# Fitting an antibody to elongation factor Tu

The starting design is an antibody Fv whose heavy and light chains sit together over a patch of strands and loops on elongation factor Tu from Paenibacillaceae. Every structure and effect described here comes from a computed prediction of the interface, not from measurement.

Target: MFELEVKDVFKITGRGYVIAGEITESGAILRNGDTLVNKEDREQKIEVNSIEMLNYGSASRKLNHIGFLTDISDEAAKALVGKRLCKK

Starting design: VH: DVQLKQSGSSLVQPSQSLSVTCTVSGFPLNKYSIHWVRQSPGKGLEWLGVISRNGKPEYNAAFISRLSITKDNSKSQVFFKMNSLQARDTAIYYCARDGSPKSGNTNMEYWGQGTSVTVSS VL: DIQVTQTPSSLSASLGGKVTITCKTSQDVGNYFAWYQHKPGKGPRLLIHYASTLLPGIPSRFSGSGSGRDYSFSISNLEPEDIATYYCLQTINHATFGGGTKLEIK

The predicted pose of the binder on its target:
Amino acid sequence: MFELEVKDVFKITGRGYVIAGEITESGAILRNGDTLVNKEDREQKIEVNSIEMLNYGSASRKLNHIGFLTDISDEAAKALVGKRLCKK
Amino acid sequence: DVQLKQSGSSLVQPSQSLSVTCTVSGFPLNKYSIHWVRQSPGKGLEWLGVISRNGKPEYNAAFISRLSITKDNSKSQVFFKMNSLQARDTAIYYCARDGSPKSGNTNMEYWGQGTSVTVSS
Amino acid sequence: DIQVTQTPSSLSASLGGKVTITCKTSQDVGNYFAWYQHKPGKGPRLLIHYASTLLPGIPSRFSGSGSGRDYSFSISNLEPEDIATYYCLQTINHATFGGGTKLEIK
């Protein structure tokens, strides 16, 4: 199982959001094209469009941090901060 | 081959509206975002806004009250409208295609030919 | 929206020389940063994206670097074709161009 705790989200103009966070379970590798599920809302599926290199703030300096691009609404992105996303 | 062809008016009276149509070919409009940028003598390049793949526009805050970007995917057309033009809006207006949706990297590599707009005094 | 300060506003340099242009952003923009060349009568030309990656066909004498809020663009071995205005662009949470740097070759 892969699990990510979302720490931050930021919009990329015309593309969607980068979801940035800390890997909390690393039993599987996150890849482009994967689908993650919100542990608190199993109907909410989050698509991994691109794994992103995080040179944004302190996240780029931490081994257990990752970011990915997804195409979701402003409201959905903001609601993900503090949530845990997982891949079976 | 990727092309963006622009139309629209080139001379505008003060307080009137500008309309520019950007017709695209060589790519599906539902897969790429289209940006609008102008070049003016006083300010150089200014980003005006974008229409996303899903049809949702985003605007530069300085222009949001008078700017409307829409599109018709079936016609491969993007429609740019700016209201209440004044002399300071004299510029060349461009549409530009964003890069592949599979990356967070914005790279406006393909540009329209530009629409020269003069606002008479 | 994020503010971008580009310096200098104009620049004069000799053929074969090197110039450096800088941009500073009001917030961290990471790798979501690009550099454009703009010549009169033509559309803008993308040179560098993702802060430091040259587009295919762009000469290696062009370079970009930086992260966070501080970005640099350099041209080495200046050629007459490099006469242009150069702009940086950030693309987090609405796009913002720098004010431009007009390059002249003396």

Numbering is sequential along each chain, and binder residues are marked heavy or light. Both chains clasp the target's Thr13–Gly14 loop. Next to it, heavy CDR-H3 surrounds target Arg15 with backbone hydrogen bonds and a salt bridge. The light chain covers target Phe10 and Ile12 and reaches toward target Asn55 and Tyr56.

## CDR-L1 and the target's Tyr56 loop

Q: What does light Gly30Val, in CDR-L1, do?

A: It comes out ahead in the prediction and is carried forward. Glycine only grazes target Asn55 and Tyr56, whereas valine rests against both and against Leu54. Filling this space with a nonpolar side chain probably outweighs the hydrogen bond lost between light Asn31 and target Asn55.

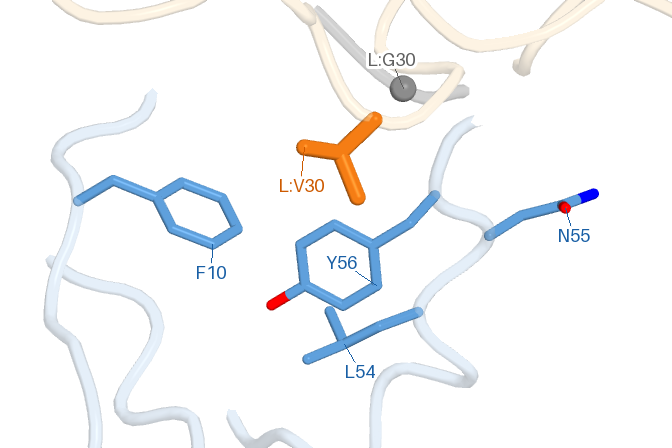
Light Gly30Val, old residue in gray and new in orange, with target Phe10, Leu54, Asn55 and Tyr56 in blue. Each close-up shows one of several predicted models, with close polar atoms joined by dashes; a bond that most other predictions lack is treated as absent in the text.

## Backbone contacts in CDR-H3 and CDR-L3

Q: How do heavy Ser100Tyr and light Asn93Leu fare together?

A: They rank lower than the best design so far. Both positions keep their backbone hydrogen bonds, but heavy Glu58 loses its salt bridge to target Lys11, and light Tyr32 and Ile92 leave target Phe10. The cost may be indirect, and neither substitution can be singled out.

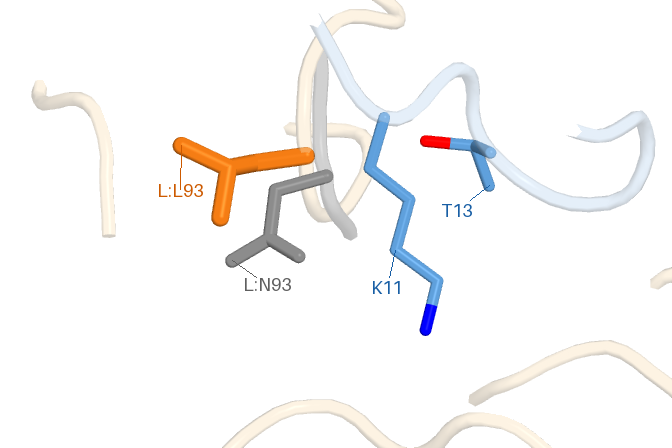
Light Asn93Leu with target Lys11 and Thr13.

Q: What about heavy Ser103Met with light Asn93Gln?

A: Predicted affinity is about the same, and neither is kept. The backbone bonds to target Arg15 and Lys11 survive, though light 93 loses one to target Thr13. Working through the backbone may let these positions accept some other side chains.

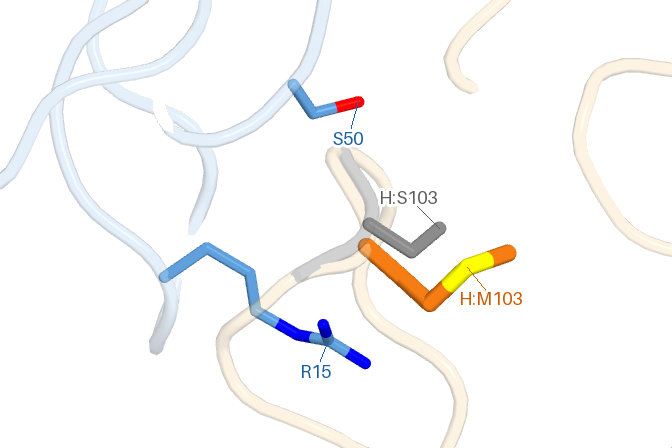
Heavy Ser103Met with target Arg15 and Ser50.

## Around target Gly14 and the Glu52 strand

Q: What follows from heavy Ser33Phe in CDR-H1 and light Tyr50Arg in CDR-L2?

A: This step is a predicted loss. Arginine adds a salt bridge to target Glu52, but phenylalanine cannot make serine's hydrogen bond to the target Gly14 backbone. Heavy Thr106 also loses its bond to target Thr13, and heavy Arg53 its bridge to target Asp71. The ring may crowd the loop, though either substitution could be responsible.

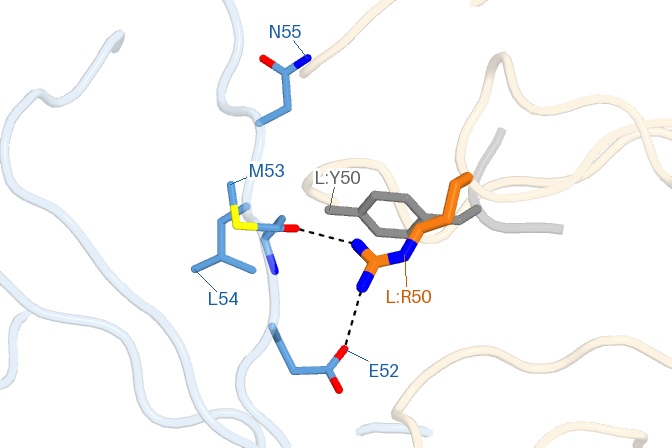
Light Tyr50Arg with target Glu52 through Asn55.

Q: Does heavy Lys102Gln, in CDR-H3, matter?

A: The prediction stays level, so lysine remains. A backbone bond to target Ser50 gives way to faint contact with Asn49 and Ser50, suggesting that the bond and the charge contribute little.

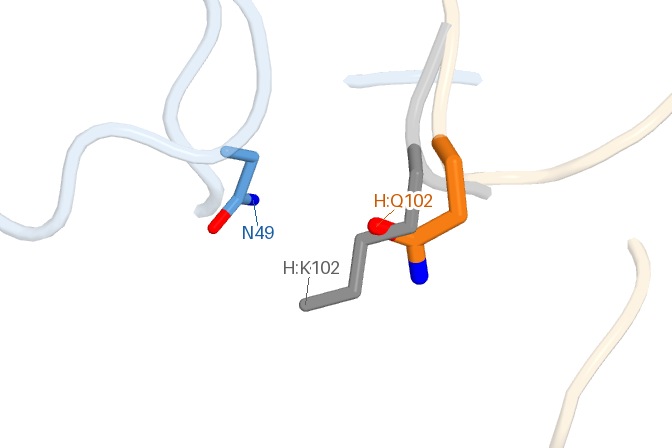
Heavy Lys102Gln with target Asn49.

Q: How does light Tyr32Arg, in CDR-L1, compare?

A: Predicted affinity is lower. Tyrosine lies against target Phe10 and Ile12 while hydrogen bonding to Glu52. Arginine keeps the Ile12 contact, forms a salt bridge with Glu52 and bonds to the target Met53 backbone, but leaves Phe10. This partly hydrophobic site seems to prefer a ring with a polar tip to a flexible, charged chain.

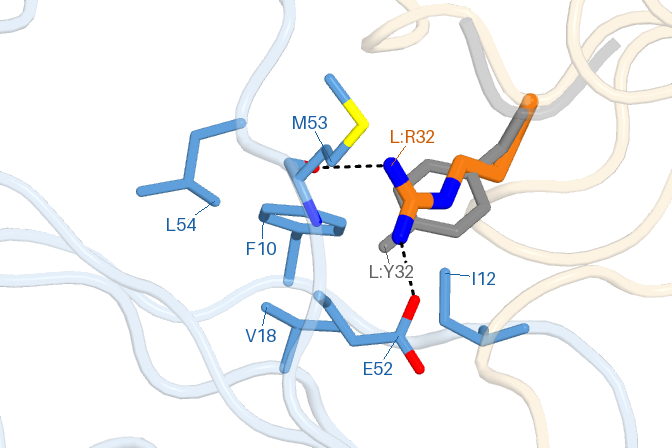
Light Tyr32Arg with target Phe10, Ile12, Glu52 and Met53.

## Near target Asp71 and Thr13

Q: What happens with heavy Pro101Met, in CDR-H3?

A: It ranks about the same and is set aside. Proline only brushes target Arg15 and Leu69, while methionine lies against both, plus Asn49, Thr70 and Asp71. Contacts lost elsewhere might offset this, but the explanation is unclear.

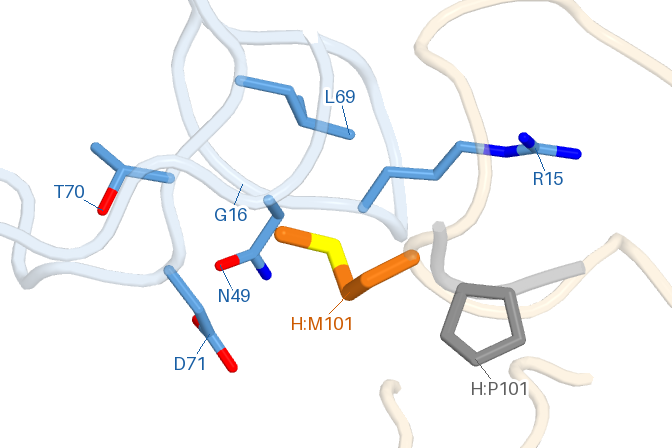
Heavy Pro101Met with target Arg15, Asn49 and Leu69 through Asp71.

Q: And light His94Asp, in CDR-L3?

A: The prediction is essentially unchanged, and histidine stays. Either residue bonds to target Thr13 through its backbone, which may explain the tolerance. Light Asn93 loses its own bond to that threonine at no evident cost.

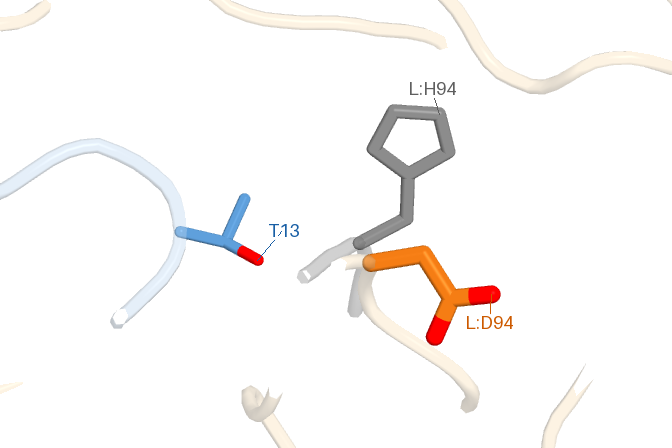
Light His94Asp with target Thr13.

Q: Where does heavy Arg53Ser, in CDR-H2, land?

A: It roughly ties in the prediction and is not adopted. Serine has no lasting contact with the target, so arginine's salt bridge to target Asp71 appears dispensable, perhaps because water competes for both charges.

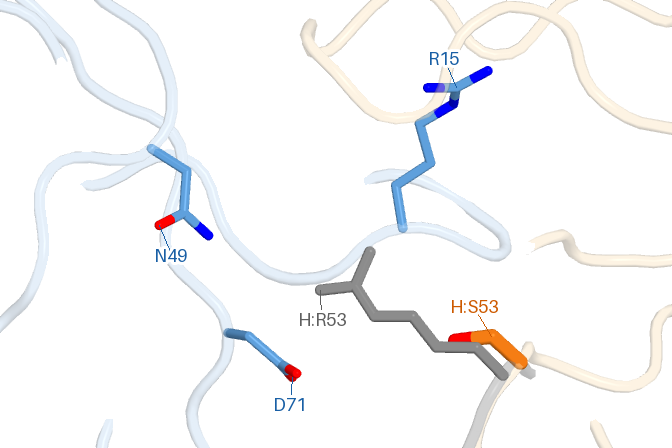
Heavy Arg53Ser with target Arg15, Asn49 and Asp71.

## CDR-H3 around target Arg15

Q: What do heavy Asn105Arg and Thr106Asp do together?

A: They bring a predicted gain, and both join the best design so far. Backbone bonds to target Arg15 shift from heavy 100 and 105 to heavy 104 and 106, and threonine's bond to target Thr13 goes. The new arginine only skims target Arg15, Glu52 and Met53. The pair may help by reseating the loop around Arg15.

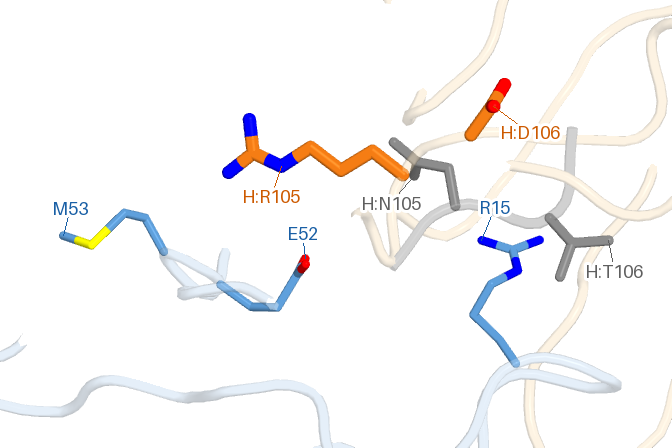
Heavy Asn105Arg and Thr106Asp with target Arg15, Glu52 and Met53, the old binder overlaid on the new pose.

Q: How do heavy Gly99Pro and Asn107Tyr fare?

A: They come out far behind in the prediction. Proline contacts target Arg15 more fully than glycine, heavy 107 remains marginal, and light Tyr50 loses a bond to target Asn55. These contacts hardly explain so large a drop. Proline's rigidity or tyrosine's bulk may strain the loop.

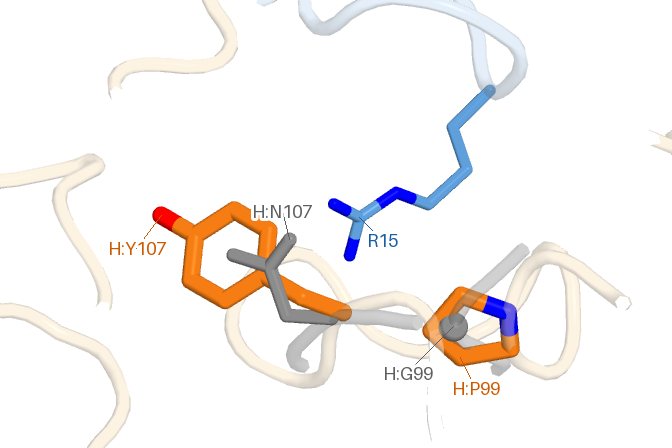
Heavy Gly99Pro and Asn107Tyr with target Arg15.

Q: What is the effect of heavy Asp98Ser alone?

A: The design ranks lower. Aspartate forms a salt bridge with target Arg15, whereas neutral serine merely grazes target Gly14. Heavy Gly104 also loses its backbone bond to that arginine, so the negative charge probably helps hold it within the loop.

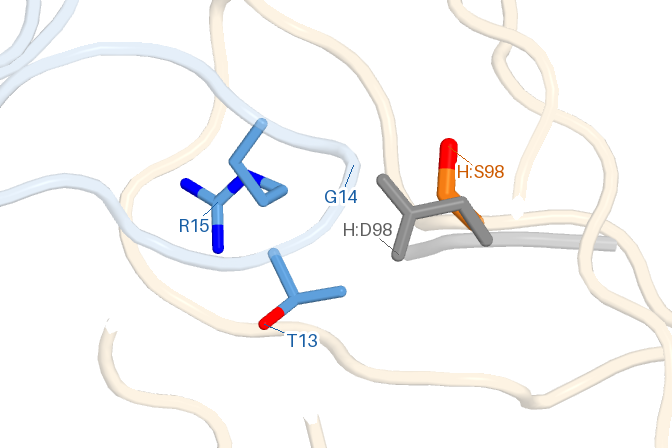
Heavy Asp98Ser with target Thr13, Gly14 and Arg15.

## From target Lys11 to Val18

Q: What comes of heavy Glu58Asp in CDR-H2 with light Asn31Gly in CDR-L1?

A: Predicted affinity is higher, and both are kept. The shorter acid retains the salt bridge to target Lys11 with less packing. Glycine gives up most contact with target Asn55, but neighboring light Val30 gains a backbone-to-backbone bond to it, and heavy Arg105 bonds to the target Ile51 backbone. Glycine may let CDR-L1 settle, though this step does not separate the two substitutions.

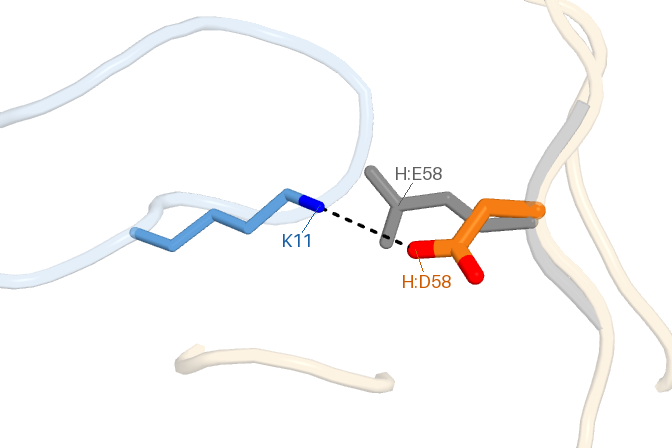
Heavy Glu58Asp with target Lys11.

Q: How do light Tyr32Lys and Asn93Tyr compare?

A: The predicted loss is large. Lysine forms a salt bridge with target Glu52 but lacks the ring's contact with target Val18. The new tyrosine adds packing against target Phe10 and Lys11, yet heavy-chain bonds to target Arg15 and Ile51 disappear. The result echoes light Tyr32Arg, although light 93 may share the cost.

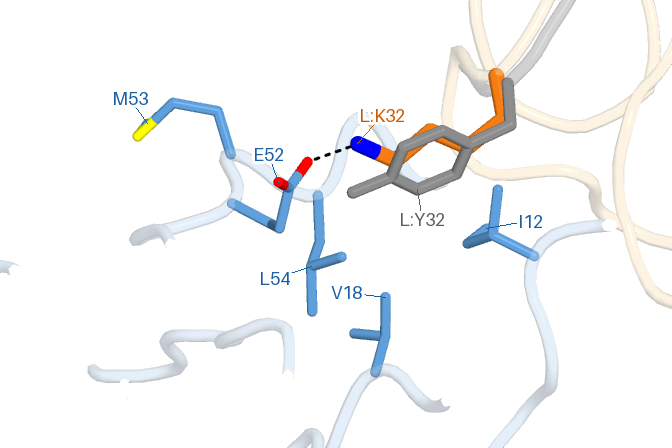
Light Tyr32Lys with target Ile12, Val18 and Glu52.

Q: What about heavy Val50Phe in CDR-H2 with heavy Gly104Leu in CDR-H3?

A: The pair ranks far lower. Phenylalanine touches target Thr13 as well as Gly14, while leucine trades glycine's backbone bonds to target Arg15 and Glu52 for contact with Ser50. Heavy Arg53 and Arg105 also lose bonds to the target backbone. CDR-H3 may need a shape that glycine adopts easily, or the phenylalanine may crowd the target loop.

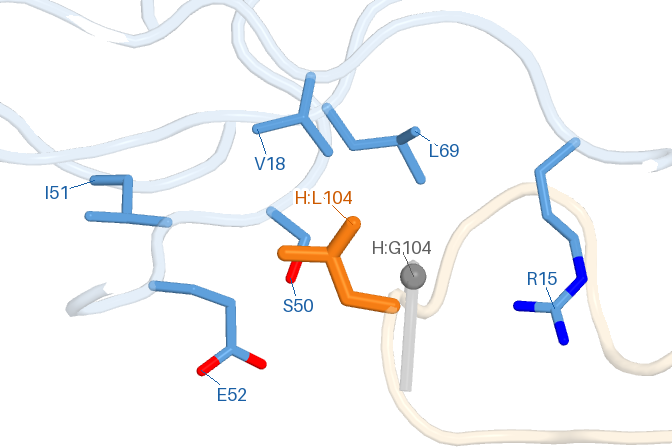
Heavy Gly104Leu with target Arg15, Ser50, Ile51 and Glu52.

## The whole interface

The best design overall carries light Gly30Val and Asn31Gly with heavy Glu58Asp, Asn105Arg and Thr106Asp. It ranks far higher than the start, and its interface is predicted with confidence.

Final design: VH: DVQLKQSGSSLVQPSQSLSVTCTVSGFPLNKYSIHWVRQSPGKGLEWLGVISRNGKPDYNAAFISRLSITKDNSKSQVFFKMNSLQARDTAIYYCARDGSPKSGRDNMEYWGQGTSVTVSS VL: DIQVTQTPSSLSASLGGKVTITCKTSQDVVGYFAWYQHKPGKGPRLLIHYASTLLPGIPSRFSGSGSGRDYSFSISNLEPEDIATYYCLQTINHATFGGGTKLEIK

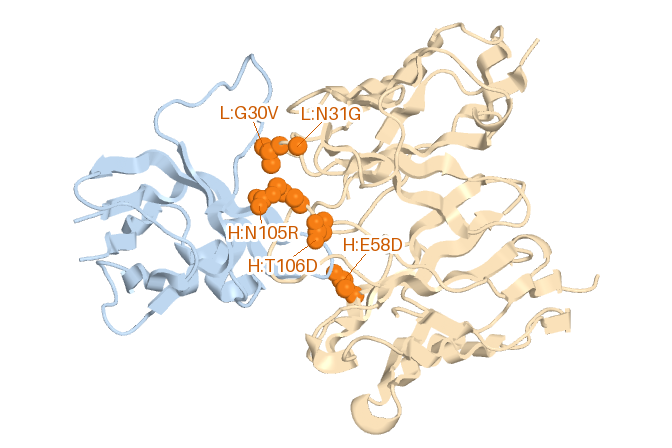
The final complex, with the target pale blue, the binder pale orange and the substituted side chains as orange spheres.

The predictions favor a binder that holds target Arg15 with an acid at heavy 98 and a cradle of CDR-H3 backbone bonds. The preferred loop has glycine at heavy 99 and 104 and the arginine–aspartate pair at heavy 105 and 106. They also favor a small hydrophobic side chain at light 30 against target Leu54 through Tyr56, and tyrosine at light 32 between target Ile12, Val18 and Glu52. Glycine at light 31 and a short acid at heavy 58, facing target Lys11, are favored as a pair.

The predictions argue against trading the light 32 ring for a positive charge or removing the heavy 98 acid. Paired steps also suggest avoiding bulk at heavy 33 and 50, beside target Gly14, and leaving the CDR-H3 glycines in place. An added salt bridge or extra packing alone does not ensure higher predicted affinity.